Fitting a nanobody to the nitrogen fixation protein NifQ

This site on NifQ, from Pseudomonadota, poses a mixed chemical problem. Its helices offer small nonpolar side chains interrupted by charged ones, while a neighboring strand exposes backbone groups that need hydrogen-bond partners. The outcomes described here are predictions drawn from computed structures of the complex, and neither structures nor outcomes are measured.

Target sequence: MSDADLLLRREELQQRILAHARGQANDALLAKMLASRALGLGELPSDLGLGMAGFAAMLERHFPGLRWSLEDDARHADRYAELEELVALMLEHVATPDIEVVAMARIVAAACMGGNHLWEDLGLWKRADLTELMTRNFPALAEKNNRDMKWKKFLYKQLCLREGIYICRAPSCEVCADYAKCFEPKE

Starting nanobody: QVQLVETGGGLVQAGGSLRLSCAASGNTLSNYEMGWFRQAPGKQRELVAAIGPGGVELYADSVKGRFTISRDNTKGSVYLQMNSLKPEDTAVYYCAAFNDEGLLFGGGYWGRGTQVTVSS

The two are predicted to dock like this:
């Protein structure tokens, strides 16, 4: 399948998913990520990192009547502790977390396990989609990223600073540009 | 208090069919996601199918097109029609129910399970 054919199928699938939408704020973004994942694009696991029950609940909230199949996908399962740390970091910047923002945090954290730009690993279609996602769901955190730093680098830098340690816990050196500095004592 | 009771398991030849039923007592659980999970010996429990109060149907890819989930909210029951059964479908099948509060706080209901055995 050519790249052009794949992108066209992704757009068609997103529209079929959106036909079920209840008109909630995250519908379009979630439909993009679902369409991408169904076509093998991005780095999210098949349940978007929500777990089977959380994934089913997310589909019910956004796309009632949707019929979906879930692949057996243990992608990034060995990095569960790192995922939970990222989720905790993101939720610290939310005054009153609800089930929706918790789900969005888990999806973002799962995509951080991939090796590409965060918007690509999420299966979003452009960087502006990620800006929309972060501004809508994590406005306080988006305000802190005021130097337009790439989101994976920003999130892992915040995680290192929160723990007060000199060792970067990023699982990949390319997502932590200051990796060597994480091993240096703070002055 | 809520109890989930599975029925309809048994022994069946490959290619055959079974229909599982799960009845909730004490509450119809009409606002809950309900579903079926299975566990084969030495394997982790896995999703088979789930059905939401708004009509979402979610299937494991391995059973897509062979299994159909349905529910009756007035009875608080959920059903799994299993067609074209394979030996790989052999497992204990569990009924489960969960909602947003259960997802946030670790709650939910599970049945005791019913054995399905598919012989070649």
């Amino acid at each position: 399948m050519s790249d052009a054919d794949l992108l066209l199928r992704r757009e068609e699938l997103q529209q079929r998913i959106l036909a079920h939408a209840r008109g909630q704020a995250n519908d379009a973004l979630l439909a993009k990520m679902l369409a991408s994942r169904a076509l093998g694009l991005g780095e999210l696991p098949s349940d978007l990192g929500l777990g089977m029950a959380g994934f089913a609940a997310m589909l019910e909230r956004h796309f009632p009547g949707l019929r979906w199949s879930l692949e057996d996908d243990a992608r990034h399962a060995d990095r569960y502790a790192e995922l939970e740390e990222l989720v905790a970091l993101m939720l610290e910047h939310v005054a009153t977390p609800d089930i929706e923002v918790v789900a969005m945090a888990r999806i973002v954290a799962a995509a951080c396990m991939g090796g590409n730009h965060l918007w690509e690993d999420l299966g979003l279609w452009k960087r502006a989609d990620l800006t929309e996602l972060m501004t809508r769901n994590f406005p306080a955190l988006a305000e802190k990223n005021n130097r337009d730093m790439k989101w994976k680098k920003f999130l892992y830098k915040q995680l290192c600073l929160r723990e007060g340690i000199y060792i970067c816990r990023a699982p990949s050196c390319e997502v932590c540009a200051d990796y060597a500095k994480c091993f240096e004592p703070k002055e | 208090q809520v109890q989930l009771v599975e029925t309809g398991g048994g022994l069946v030849q490959a290619g055959g069919s079974l229909r599982l039923s799960c009845a909730a007592s004490g509450n119809t659980l009409s606002n809950y996601e309900m579903g079926w999970f299975r566990q084969a010996p030495g394997k982790q429990r896995e999703l088979v199918a789930a059905i939401g109060p708004g009509g979402v149907e979610l299937y494991a890819d391995s059973v897509k097109g062979r299994f159909t989930i349905s529910r009756d909210n007035t009875k608080g029951s959920v059903y799994l029609q299993m067609n074209s059964l394979k030996p790989e479908d052999t497992a204990v099948y569990y009924c489960a129910a969960f909602n947003d509060e259960g997802l946030l706080f670790g709650g939910g209901y599970w049945g005791r399970g019913t054995q399905v055995t598919v012989s070649s």

Numbering is sequential along each chain, with no antibody scheme. Initially, the backbone of binder E57 and Y59 in CDR2 pairs with target L66, W68 and L70, while binder G54 and V56 make backbone hydrogen bonds to target E60. CDR3 covers the helical surface around target A53 and I99. Each step is compared with the working design, the best so far.

The first step, D100L in CDR3, comes out behind in the prediction. Leucine keeps the aspartate's contact with target I99 and adds target A57, so the contacts do not explain the loss. The aspartate stays.

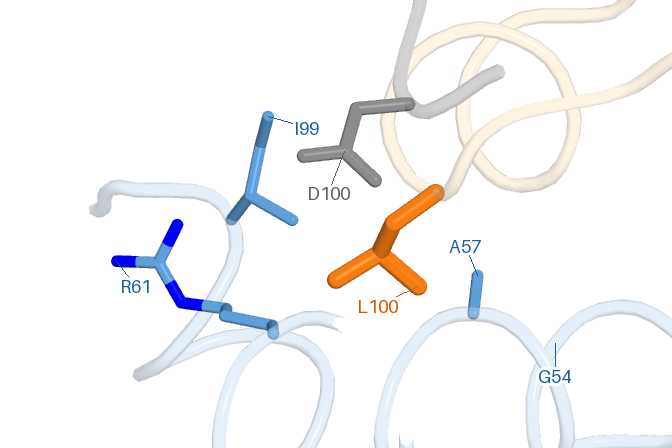
D100L near target A57, R61 and I99, with the old side chain gray, the new one orange and target residues blue. The close-ups each come from a single predicted structure, whose polar contacts are dashed; a bond that most other predictions lack is treated as absent in the text.

Y59V in CDR2 leaves the prediction about level and is not kept. Valine preserves the backbone bonds to target W68 and L70 and touches target S69, suggesting that the pairing does not need an aromatic ring.

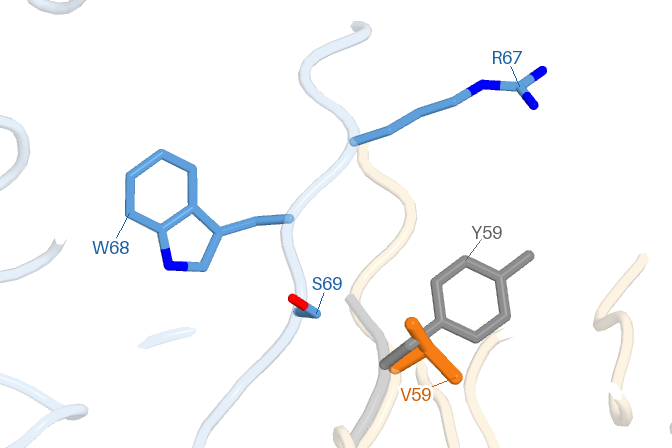
Y59V beside target R67, W68 and S69.

L104N in CDR3 brings a predicted gain and enters the working design. Leucine rests on target I99, whereas asparagine finds no lasting partner. Elsewhere, binder L58 reaches target L59 and binder F98 reaches target M52 as other contacts lapse, so the benefit may be indirect.

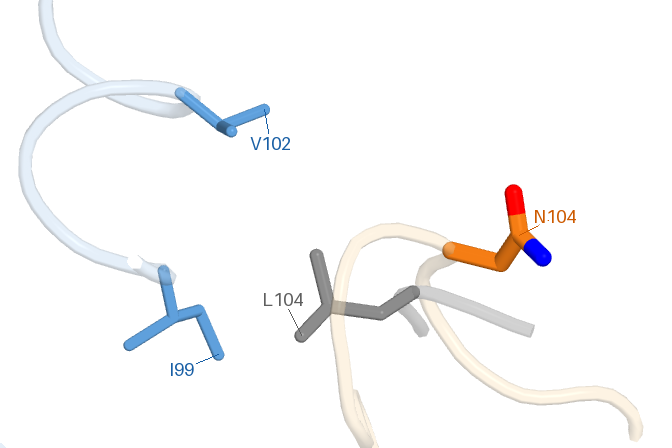
L104N with target I99 and V102.

G52L in CDR2 gives a large predicted loss. Glycine's backbone bond to target E60 gives way to side-chain packing against target A56 and E60, and binder E33 and P53 lose touch with that glutamate. The added bulk probably displaces a closely fitted loop.

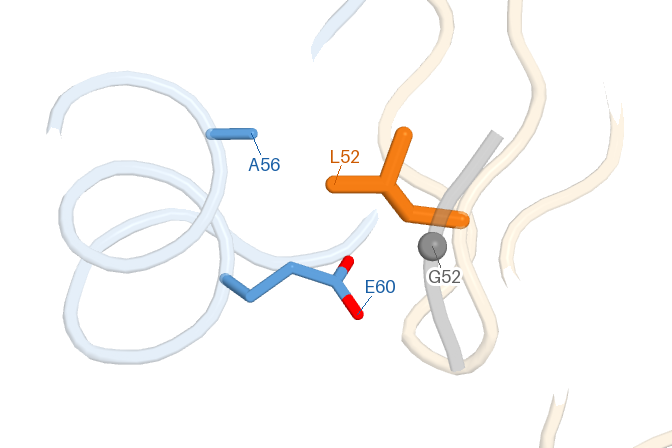
G52L beside target A56 and E60.

V56A, also in CDR2, falls far behind in the prediction. Alanine retains valine's contacts with target L59, E60 and P64, though binder F98 leaves target M52. The smaller side chain may fill the space less well in this design, but the contacts give no clear cause.

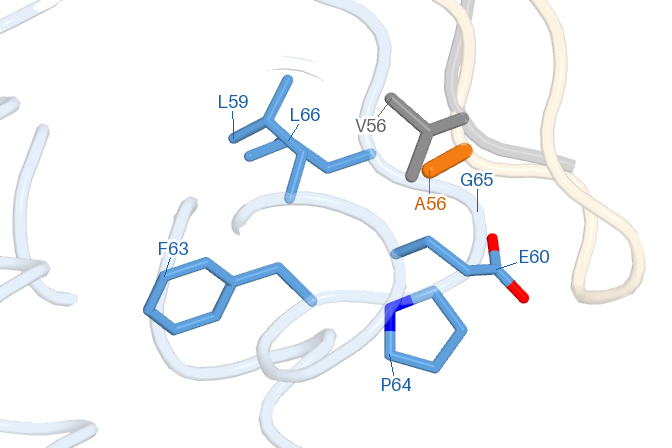
V56A among target L59, E60 and P64.

With D100P, the prediction is essentially unchanged, and aspartate remains. Proline only grazes target A57 and I99, against which aspartate now rests. New contacts from binder L103 to target G54 and V102 may compensate.

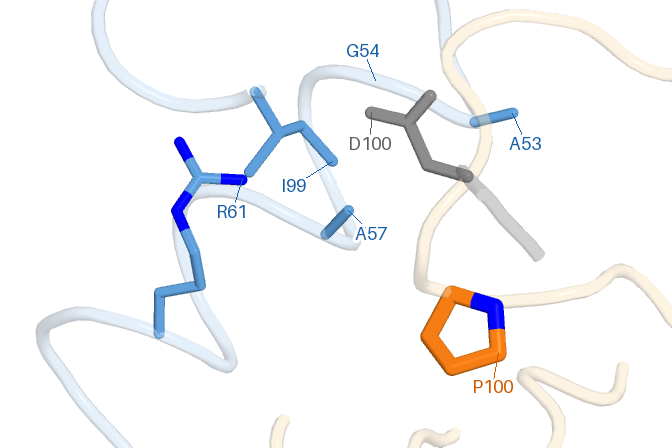
D100P near target G54, A57 and I99.

E57T produces a large predicted loss. The binder's glutamate lies along target R67 while its backbone pairs with target L66 and W68; with threonine, the nanobody cannot be placed reliably. A long acidic side chain plausibly suits the neighboring arginine.

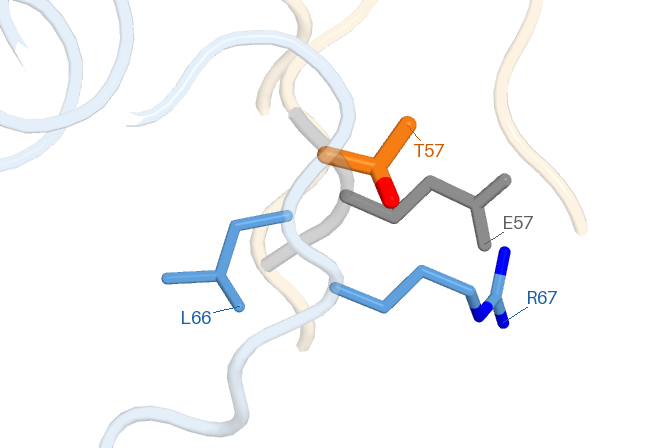
E57T with target L66 and R67.

G54I comes out far behind in the prediction. The backbone bonds to target E60 and G65 survive, and isoleucine adds packing against target E60 and P64. The cost may instead be loop strain, since glycine allows backbone angles that other residues resist.

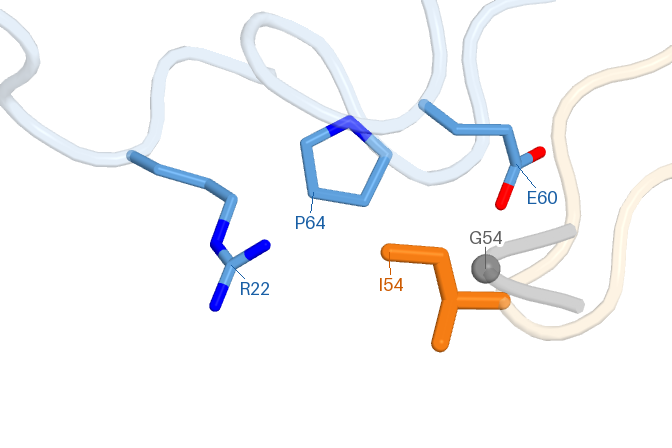
G54I near target R22, E60 and P64.

For E57F, the predicted loss is large. No dependable binding arrangement emerges, so the fate of the strand pairing is unknown. An aromatic ring appears to be a poor substitute for glutamate beside target R67.

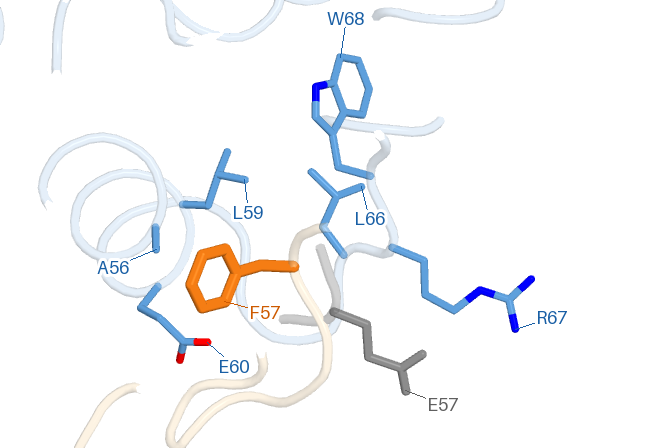
E57F overlaid on the working design's pose, near target L66, R67 and W68.

V56N leads to a large predicted loss, and the nanobody's position becomes uncertain. Valine sits against target L59, E60 and P64, a largely nonpolar niche where an amide might shed water without finding new hydrogen bonds.

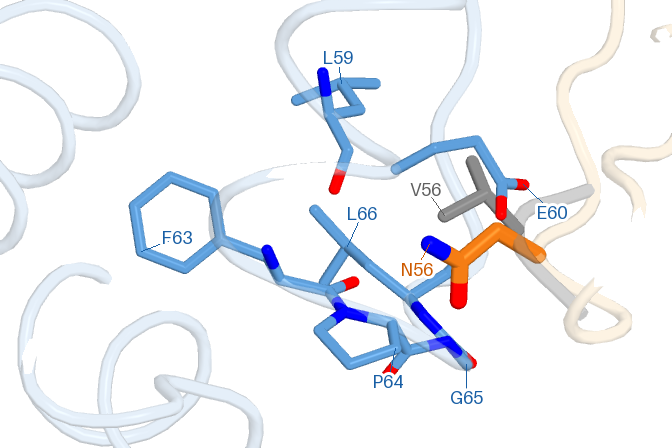
V56N overlaid on the working design's pose, among target L59, E60 and P64.

G52F/E57M/Y59F lands far behind in the prediction. The strand pairing persists, with binder M57 and F59 against target R67. Binder F52, like leucine earlier, trades the backbone bond to target E60 for packing. Crowding there and the missing charge at binder position 57 are both suspects, but this step cannot separate them.

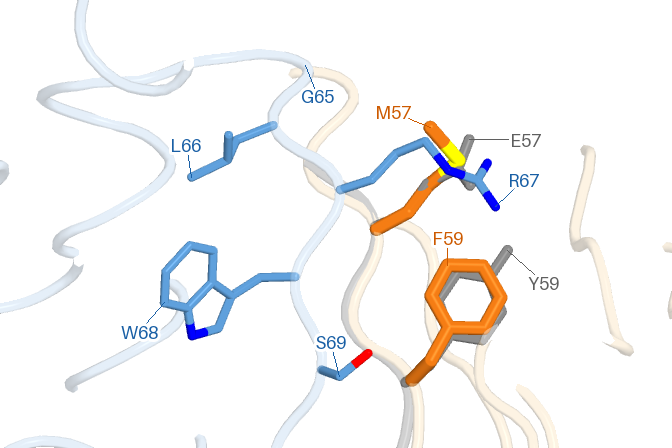
E57M and Y59F along target L66, R67, W68 and S69.

V56A/D100L/N104F comes out ahead in the prediction, and all three replacements carry forward. Where asparagine has no steady partner, binder F104 lies against target I99, V102, A103 and R106. Binder L100 adds target G54 to the aspartate's contacts, and binder A56 keeps those of valine. Burying the ring against a helix is an attractive explanation, but it is not tested alone. The other two replacements each lose on their own in earlier designs, so a replacement has to be judged in context.

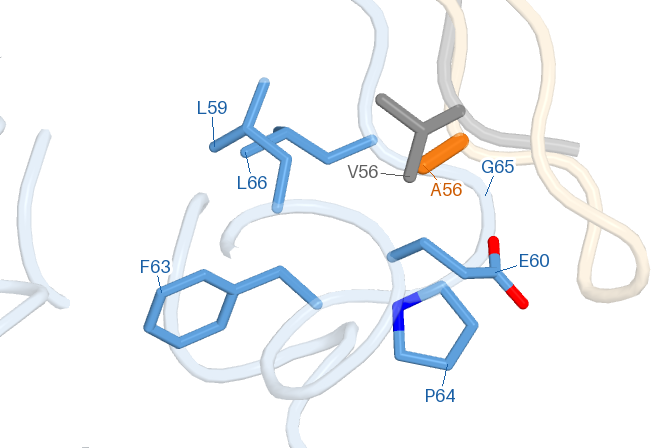
V56A, one replacement of this step, with target L59, E60 and P64.

Y59L yields a predicted gain and joins the working design. The backbone bonds to target W68 and L70 are unchanged, and binder L58 merely loses contact with target S69. Nothing in these contacts accounts for the improvement.

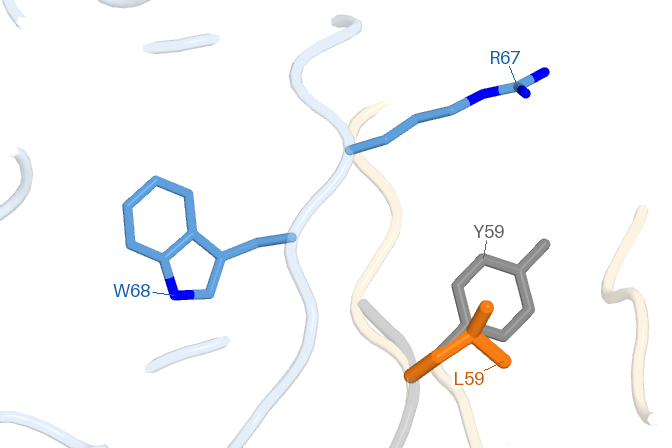
Y59L beside target R67 and W68.

G52L, applied to this newer design, gives a large predicted loss. Glycine now only brushes target E60, yet leucine leaves the complex without a trustworthy arrangement. This suggests that glycine matters for its size or flexibility, beyond any hydrogen bond.

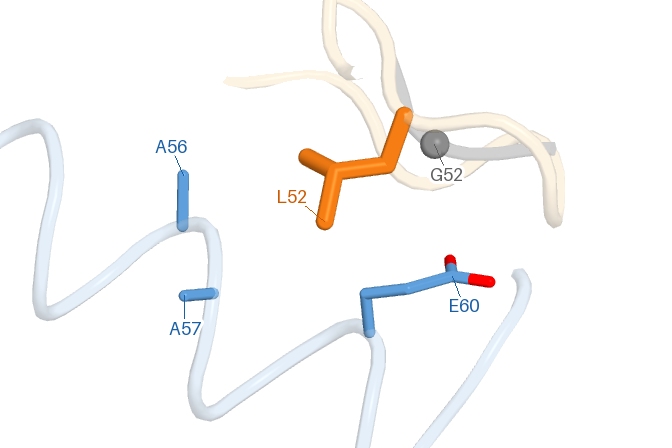
G52L near target A56, A57 and E60.

F98L in CDR3 drops far behind in the prediction. Phenylalanine covers target A53 and A56, while leucine scarcely reaches the former. Alanines make a shallow surface, which a broad ring probably covers better than a shorter side chain.

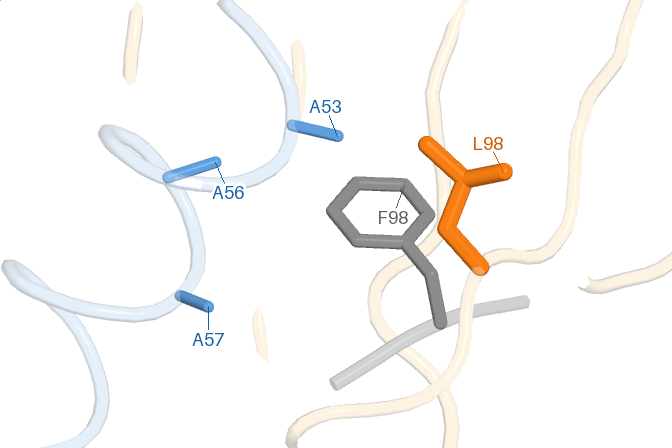
F98L facing target A53, A56 and A57.

E33G/G52A/L58I incurs a large predicted loss. Glycine in CDR1 removes a charge near target E60 but also gives up target A56. Binder A52 presses on target E60, binder A56 loses its hold on target E60 and P64, and isoleucine lacks leucine's contact with target W68. Any of these could contribute.

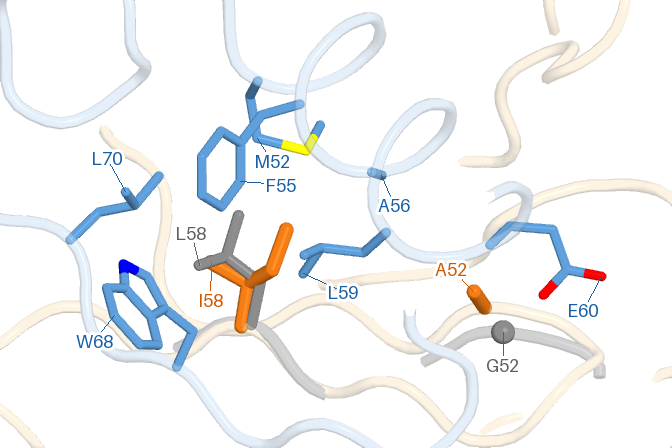
L58I and G52A with target F55, A56, E60 and W68.

E33N/G54K/F98S comes out behind in the prediction. Asparagine bonds to the backbone of target A56, and lysine adds packing against target E60 and P64, but serine abandons the patch that phenylalanine covers. The loss fits the single replacements at binder positions 54 and 98, without being attributable to either.

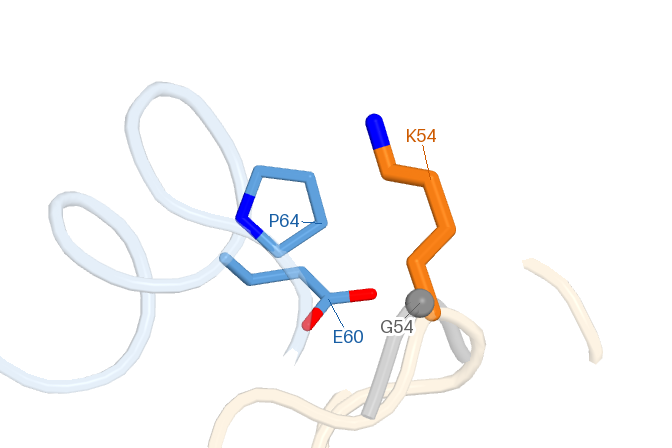
G54K beside target E60 and P64.

E33K/E57W/L100F results in a large predicted loss, with no reliable model of the new contacts. Lysine might be expected to complement target E60, but tryptophan removes the salt bridge that binder E57 now makes with target R67, and phenylalanine adds bulk near target I99. Their individual effects remain unresolved.

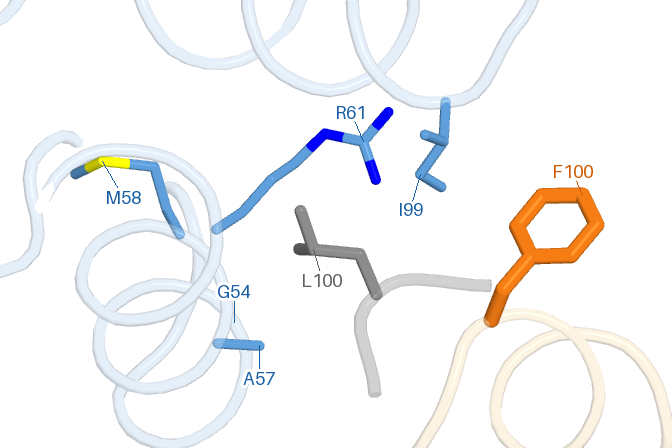
L100F overlaid on the working design's pose, near target G54, A57 and I99.

The best design overall carries V56A/Y59L/D100L/L104F relative to the start. It comes out far ahead of the starting nanobody in the prediction, and its interface is modeled with confidence.

Final sequence: QVQLVETGGGLVQAGGSLRLSCAASGNTLSNYEMGWFRQAPGKQRELVAAIGPGGAELLADSVKGRFTISRDNTKGSVYLQMNSLKPEDTAVYYCAAFNLEGLFFGGGYWGRGTQVTVSS

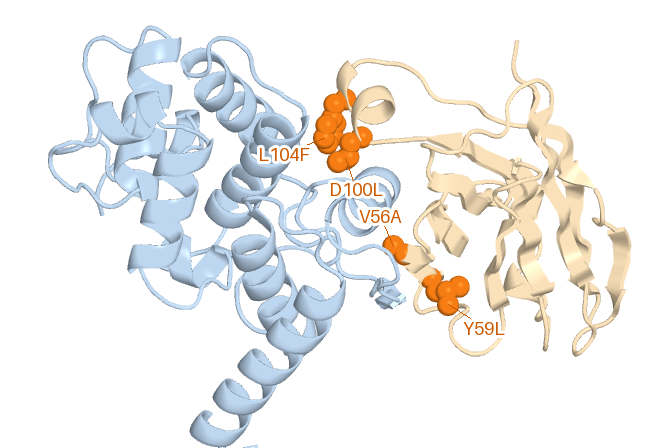
The final complex, with the target pale blue, the binder pale orange and the side chains of V56A/Y59L/D100L/L104F as orange spheres.

Against this target, the predictions favor a CDR2 that pairs its backbone with the exposed strand and fits closely around target E60. On the binder, that means glycine at 52 and 54, glutamate at 57 beside target R67, and leucine retained at 58 against target F55 and W68. Binder position 59 bonds through its backbone and does best with leucine among the residues tried. Binder position 56 suits a small nonpolar side chain, though alanine comes out ahead only alongside L100 and F104.

In CDR3, the predictions favor nonpolar cover for the helices: binder F98 over target A53 and A56, and the binder's L100 and F104 together around target I99. They argue against bulk at binder positions 52 and 54, an amide at 56, giving up the glutamate at 57, and shrinking the ring at 98, even when a replacement makes additional contacts.